# Side-chain swaps in a minibinder against PilZ

The target is the pilus assembly protein PilZ from Sphingomonadaceae.

Target sequence: MAATLSDDRSEPRDEVHHRSSAMLADERRVTVLIVNLSPSGLMIRSDVAVGAGDWLFIRLPAVGDVRVVVRWALGGRIGCQLERPIPANRYHAVLGAMAG

Starting binder sequence: NIIMLTKKEKKEALKFLRDSLAELEMLEKEAKGKDPSALTPVGFMINLTKNRIEQVENDEIPKKFVLFAMEDIREVIKDLKKKLA

Computed backbone of the complex, before any changes:
């Protein structure tokens, strides 16, 4: 029986290009550009000042606002981990909405 | 409008990506000695760059996404160098 884990150890990161609304912990709203996505993570382009351990809410198509934790921020790019992975049965819908 | 890299563009992209990977691997070694907090973004970028090399080699990625990835890689390496200076 295969494990139920859709773990992120081998997760490919899919290139996407999607502008979205994000809300910072202080409730400011900013536009970010999501540039790659996996079920458990995403990377955005933004000049917003955040650091490892900070969190954001990011609007994703099909699943709505998700909370992410910043893992690193360098070069105007921010690596984030989703607090809860995108469910496997929703991931391709999210990815498809971001392909353009 | 799926536009793929031309043969010339593929060669140029692979050179950039392979050079970037070698640089990231050197920055990884430097980070272990100077600033372990850089290991998280370095590790992320090494894996991303390897994935993009494979996609470009196999013609599995549209040109626009290759160009976006190259810009991201360039900018993160630039700041990694500043962080480790």
């Amino acid at each position: 029986m295969a494990a139920t884990l859709s773990d992120d150890r081998s997760e490919p990161r899919d290139e996407v290009h999607h502008r979205s609304s994000a809300m910072l912990a202080d409730e400011r709203r900013v536009t970010v550009l999501i540039v790659n996505l996996s079920p458990s993570g995403l990377m955005i382009r933004s000049d917003v000042a955040v650091g490892a351990g900070d969190w954001l809410f990011i609007r994703l198509p099909a699943v709505g606002d998700v909370r992410v934790v910043v893992r690193w921020a360098l070069g105007g790019r921010i690596g984030c981990q989703l607090e809860r992975p995108i469910p496997a049965n929703r991931y391709h819908a999210v990815l498809g909405a971001m392909a353009g | 409008n799926i536009i793929m890299l031309t043969k010339k563009e593929k060669k140029e992209a692979l050179k950039f990506l392979r050079d970037s990977l070698a640089e990231l691997e050197m920055l990884e070694k430097e980070a272990k000695g100077k600033d372990p907090s850089a290991l998280t973004p370095v590790g992320f970028m090494i894996n991303l760059t390897k994935n993009r090399i494979e996609q470009v080699e196999n013609d599995e990625i549209p040109k626009k996404f290759v160009l976006f990835a190259m810009e991201d890689i360039r900018e993160v390496i630039k700041d990694l160098k500043k962080k480790l200076a």

Nothing here has been measured; all structures and effects on binding are a model's predictions.

1. Scoring M to I at position 45 together with I to K at position 61 suggests poorer predicted binding than the reference (the best design so far, here the starting binder). On the binder's second helix, M45 lies against target W72, a contact that the shorter, branched isoleucine does not hold. Binder loop position 61 only grazes target E15 with either side chain. The whole binder also shifts, and neither swap can be blamed alone.

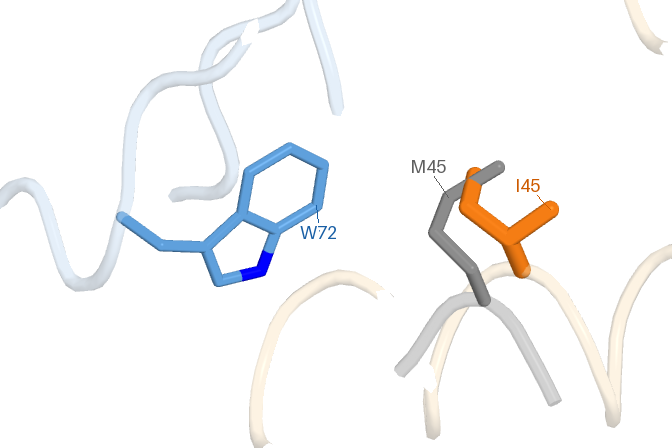
M to I at position 45 near target W72, with the old side chain gray, the new one orange and the target residue blue. Only one of the repeated predictions is pictured each time, with dashes for its possible hydrogen bonds; the text counts only contacts that most of the models share.

2. Consider M to S at position 45 with F to R at position 65. Relative to the reference, predicted affinity is sharply lowered. The model cannot place this mutant reliably, so its contacts are unknown. In the reference, binder M45 meets target W72, while F65, on the binder's third helix, covers target E15 and V16. Making both hydrophobic side chains polar plausibly weakens packing on both helices.

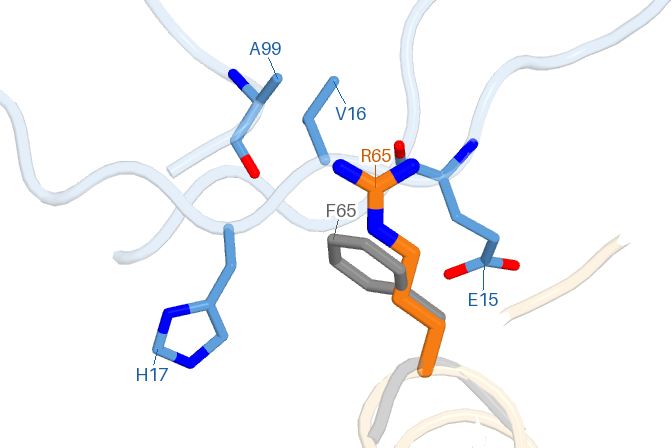
F to R at position 65, overlaid on the reference pose, with target E15, V16 and H17.

3. F to G at position 68 in the binder, when compared with the reference, produces roughly equivalent predicted binding. The ring's contact with target H17 disappears, but the hydrogen bond from the binder backbone to target R45 survives, since it needs no side chain. The ring therefore seems to contribute little, and the reference stays as it is.

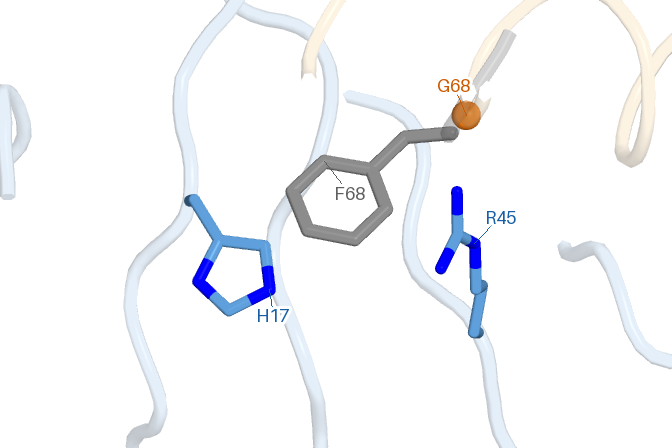
F to G at position 68, with target H17 and R45.

4. In comparison to the reference, the binder carrying N to Q at position 51 shows a gain in predicted affinity. On the second helix, asparagine only brushes target R13. Glutamine carries the same amide one methylene farther out and hydrogen-bonds to target S10 and the backbone of E11 and R13. The added reach probably lets it engage this target loop. The mutant becomes the reference.

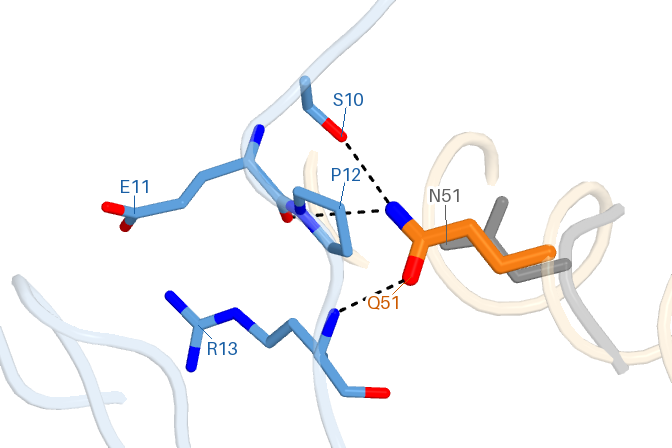
N to Q at position 51, with target S10, E11, P12 and R13.

5. For the mutant with N to E at position 47 and F to V at position 65, the interface is predicted to bind worse. Binder N47 rests on target S10, which glutamate scarcely reaches. Valine at 65 still meets target E15 but loses V16, and the binder's contacts from M45 to target W72 and from F68 to target R45 also lapse. Thinner packing at either swapped position could be responsible.

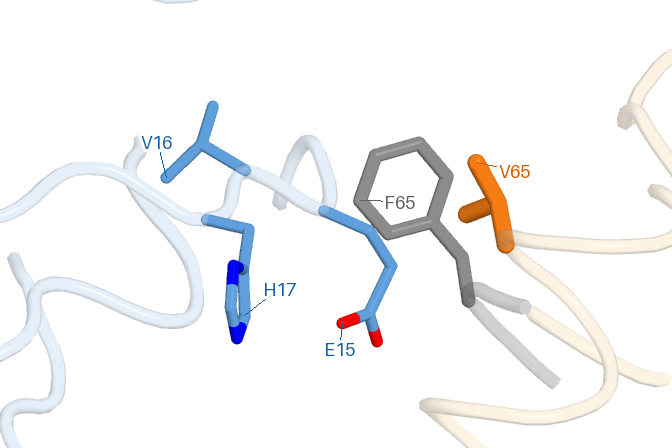
F to V at position 65, with target E15, V16 and H17.

6. Scoring P to M at position 41 with D to L at position 79 suggests much poorer predicted binding. Methionine still touches target W72 and L74, as proline does. Leucine stays against target L74 and G75 but cannot make aspartate's hydrogen bond to the G75 backbone. Farther away, target R45 loses its salt bridge to binder D72 and its hydrogen bond to binder F68. The bulkier pair may disturb how the helices sit, though their separate effects are unknown.

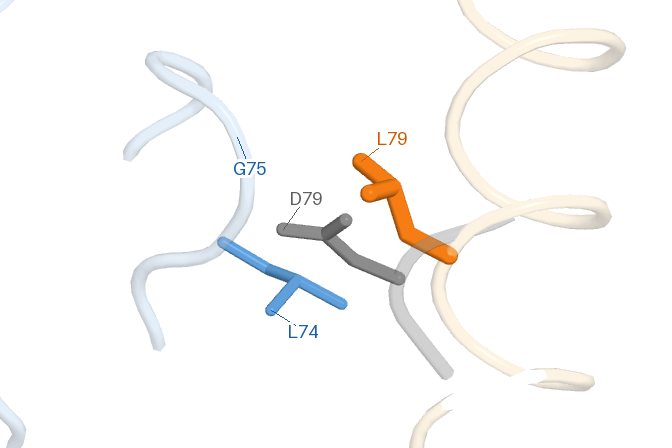
D to L at position 79, with target L74 and G75.

7. Consider Q to S at position 51. Relative to the reference, computed affinity is greatly lowered. The hydrogen bonds to target S10, E11 and R13 vanish, leaving a glancing contact with R13. Serine is polar, but like asparagine it appears too short to bridge the gap to the loop.

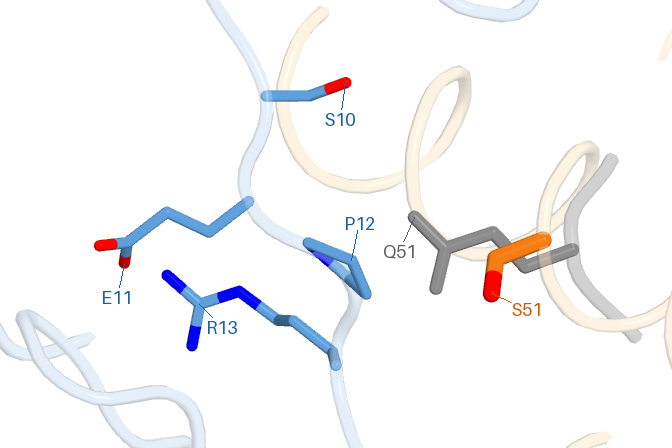
Q to S at position 51, with target S10, E11, P12 and R13.

8. R to D at position 52 in the binder produces far looser predicted binding than the reference. Binder R52 lies along target E15, forms a salt bridge with it and hydrogen-bonds to the backbone of target R13. The mutant has no dependable modelled placement. Aspartate probably lacks the reach for these contacts and also sets a negative charge near the target's glutamate.

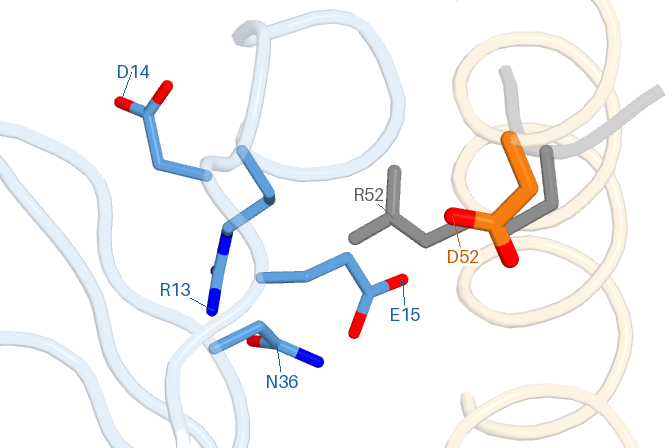
R to D at position 52, with target R13, D14, E15 and N36.

9. In comparison to the reference, the binder carrying P to D at position 41 shows a large loss of predicted affinity. Proline sits against target W72 and L74, and with aspartate the model finds no convincing arrangement of the complex. A likely reason is the cost of stripping water from a carboxylate on a hydrophobic surface.

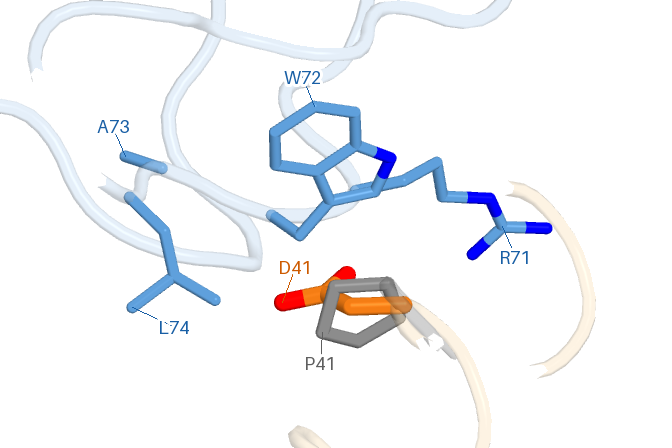
P to D at position 41, overlaid on the reference pose, with target R71, W72 and L74.

10. For the mutant with Q to L at position 51, the interface is predicted to bind much worse. Leucine leans on target R13, but its side chain cannot hydrogen-bond to the loop, and binder M45 also loses touch with target W72. Taken with asparagine and serine, this suggests that the position needs both length and a polar tip.

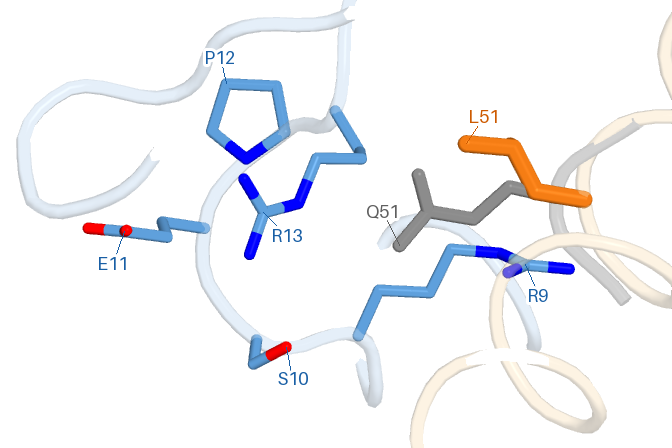
Q to L at position 51, with target residues R9 through R13.

11. Scoring D to A at position 79 suggests better predicted binding. Alanine keeps the contact with target L74 while giving up those with G75, hydrogen bond included, and binder T40 now reaches target W72. A small nonpolar group may suit the surface of L74 better than a charge does. Leucine in mutant 6 is also nonpolar, but it is larger and comes with a second swap. The new reference carries Q51 and A79.

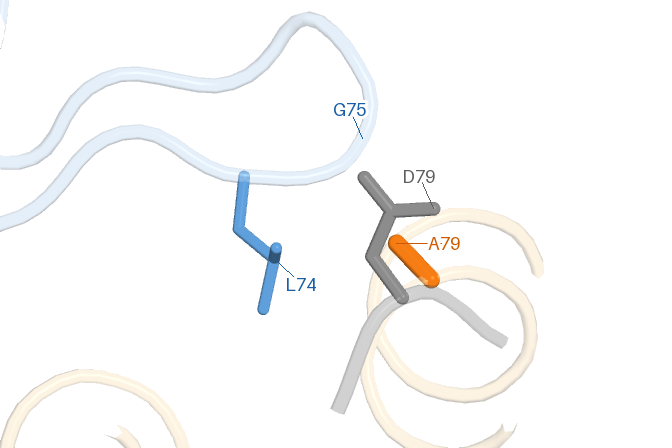
D to A at position 79, with target L74 and G75.

12. Consider P to R at position 41. Relative to the reference, predicted affinity is severely lowered. As with aspartate, the binder's position on the target becomes uncertain. Since both charges fare badly, the patch formed by target W72 and L74 seems to prefer a compact nonpolar partner, and proline's rigidity may also help.

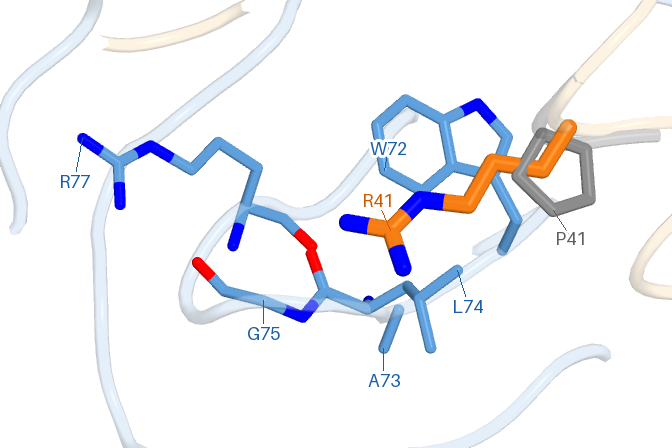
P to R at position 41, overlaid on the reference pose, with target W72, L74 and R77.

13. G to Y at position 43 in the binder produces about the same predicted binding as the reference. Glycine has no lasting contact with the target, whereas tyrosine reaches target L5, near the start of the chain. A contact outside the main site apparently adds little, and the swap is not kept.

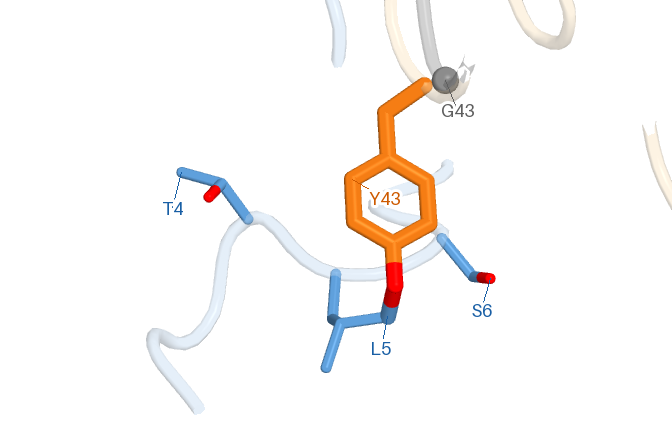
G to Y at position 43, with target T4, L5 and S6.

14. In comparison to the reference, the binder carrying L to I at position 39 and D to P at position 72 shows a loss of predicted affinity. Neither residue at 39 holds a contact with the target. Binder D72 rests on target M43 and forms salt bridges with R45 and R77, whereas proline merely touches R77. The lost charge and proline's tendency to distort a helix are plausible causes, although the swap is not tested alone.

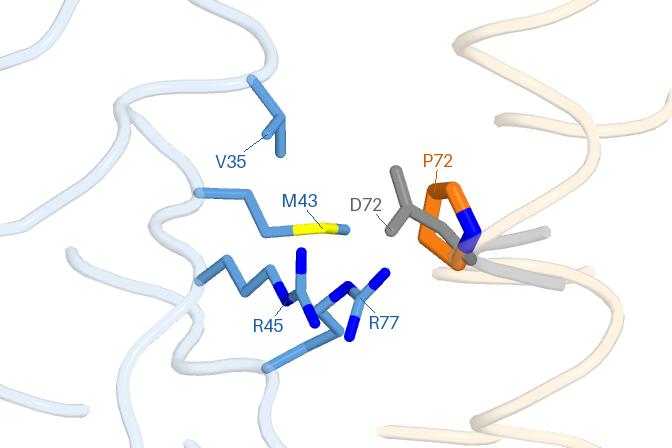
D to P at position 72, with target V35, M43, R45 and R77.

15. For the mutant with Q to S at position 51 and D to Q at position 72, the interface is predicted to bind far worse. Serine again forfeits the hydrogen bonds to the backbone of target E11 and R13. Glutamine at 72 contacts target V35 and M43 and hydrogen-bonds to R77, but as a neutral residue it forms no salt bridges. The serine swap is very costly by itself in mutant 7, so the share due to position 72 is unclear.

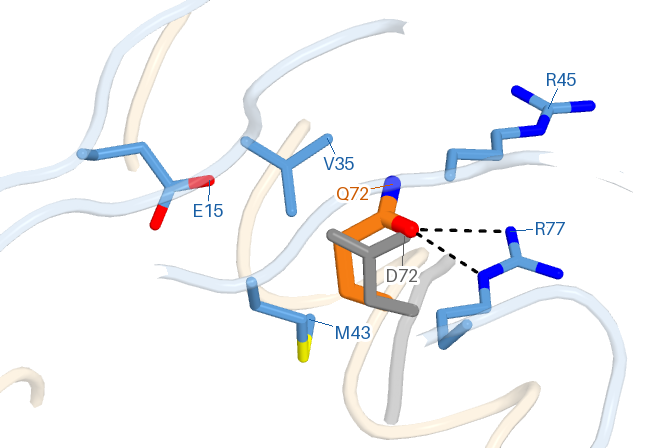
D to Q at position 72, with target V35, M43, R45 and R77.

16. Scoring R to P at position 52 suggests poorer predicted binding. Proline hardly reaches target E15, so the salt bridge goes, as does the hydrogen bond to target R13. Neighbouring binder Q51 also loses its bond to target E11. The penalty is milder than for aspartate, perhaps because proline brings no repelling charge and binder L48 finds new contacts with target N36 and M43.

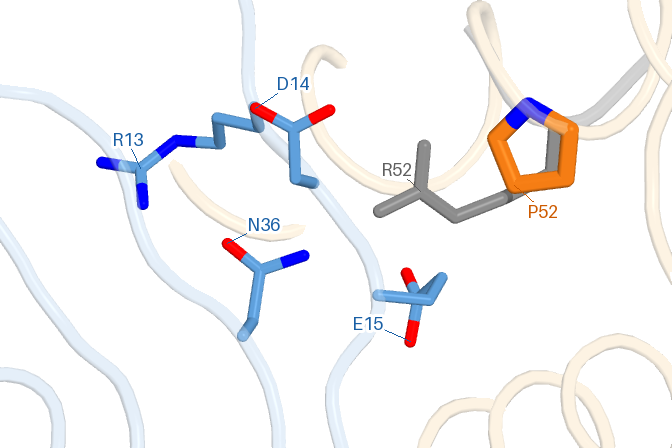
R to P at position 52, with target R13, D14, E15 and N36.

17. Consider F to L at position 65 with F to N at position 68. Relative to the reference, predicted affinity is raised. Leucine keeps the contact with target E15 but not V16. Asparagine hydrogen-bonds to target H17, which the ring only rests against, and the backbone bond to target R45 remains. Binder I61 and A69 close in on target E15, while binder E71 loses salt bridges to target R45 and R77. The smaller side chains may allow a closer fit, and the new hydrogen bond may help, but the credit belongs to the pair. Both swaps join the reference.

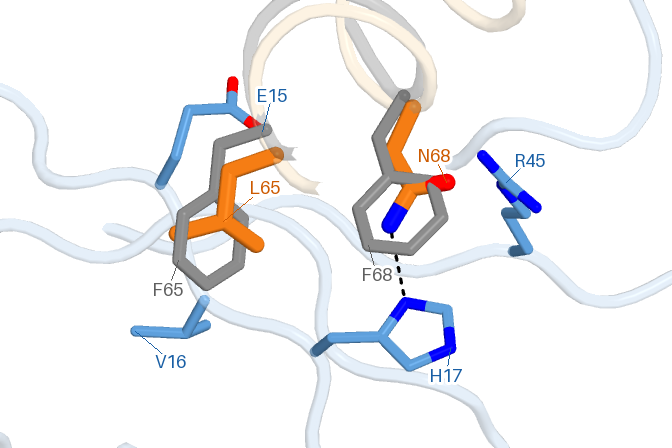
F to L at position 65 and F to N at position 68, with target E15, V16, H17 and R45.

18. E to Y at position 75 in the binder, when compared with the reference, produces essentially equivalent predicted binding. Either side chain lies against target R77, which suggests that a negative charge is not required here. Binder E71 regains its salt bridges to target R45 and R77 with no evident net benefit, and the reference is retained.

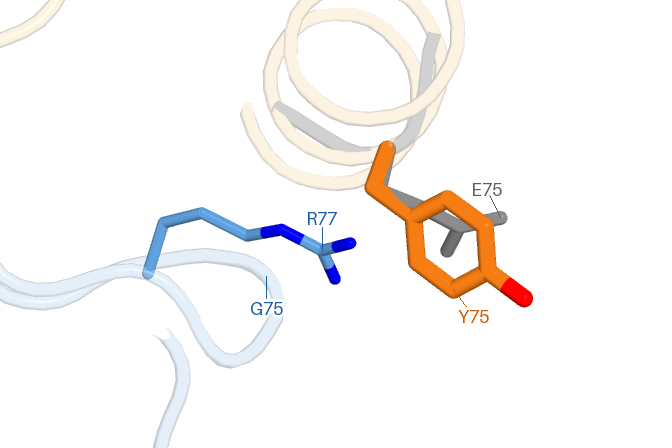
E to Y at position 75, with target G75 and R77.

19. In comparison to the reference, the binder carrying E to W at position 71 shows no appreciable change in predicted affinity. Both residues only skim target R45 and R77, as expected of a position at the rim of the interface. The backbone hydrogen bond from binder N68 to target R45 is lost, and the contacts do not explain why this costs so little. The swap is not kept.

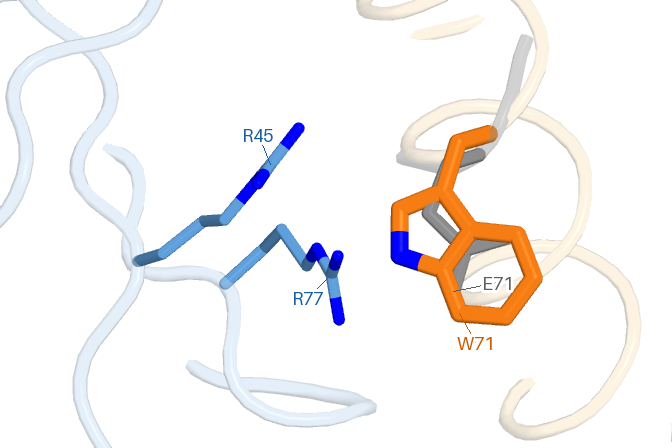
E to W at position 71, with target R45 and R77.

The best design overall is mutant 17, which is predicted to bind far better than the starting binder and has a confidently modelled interface. It carries N to Q at position 51, F to L at position 65, F to N at position 68 and D to A at position 79.

Final binder sequence: NIIMLTKKEKKEALKFLRDSLAELEMLEKEAKGKDPSALTPVGFMINLTKQRIEQVENDEIPKKLVLNAMEDIREVIKALKKKLA

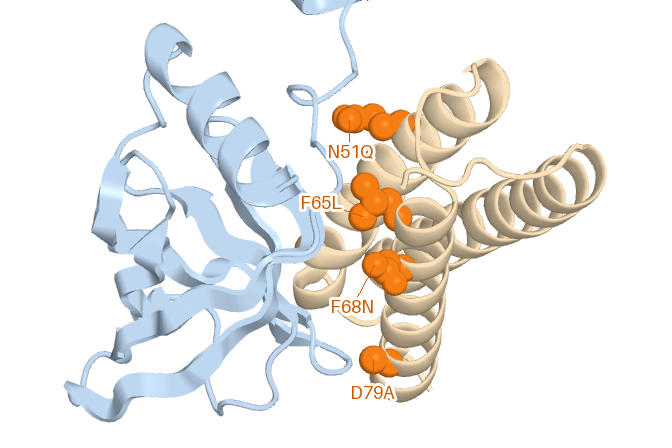
The final complex, with the target pale blue, the binder pale orange and the side chains that differ from the start as orange spheres.

On the binder's second helix, the predictions favor nonpolar cover for the target's hydrophobic strand residues: P41 against target W72 and L74, with F44 and M45 also against W72. Farther along, they favor long polar side chains facing the target loop. Glutamine at 51 reaches the backbone of target E11 and R13, and arginine at 52 pairs with target E15.

On the third helix, they favor leucine at 65 combined with asparagine at 68, facing target E15 and H17, and a small nonpolar alanine at 79 beside target L74. Aspartate at 72 appears worth keeping for target R45 and R77, though that evidence comes only from paired swaps. Binder positions 43, 71 and 75 tolerate aromatic residues without predicted gain. The clearest things to avoid are a charge at 41, a short or nonpolar side chain at 51, and an acid or proline at 52.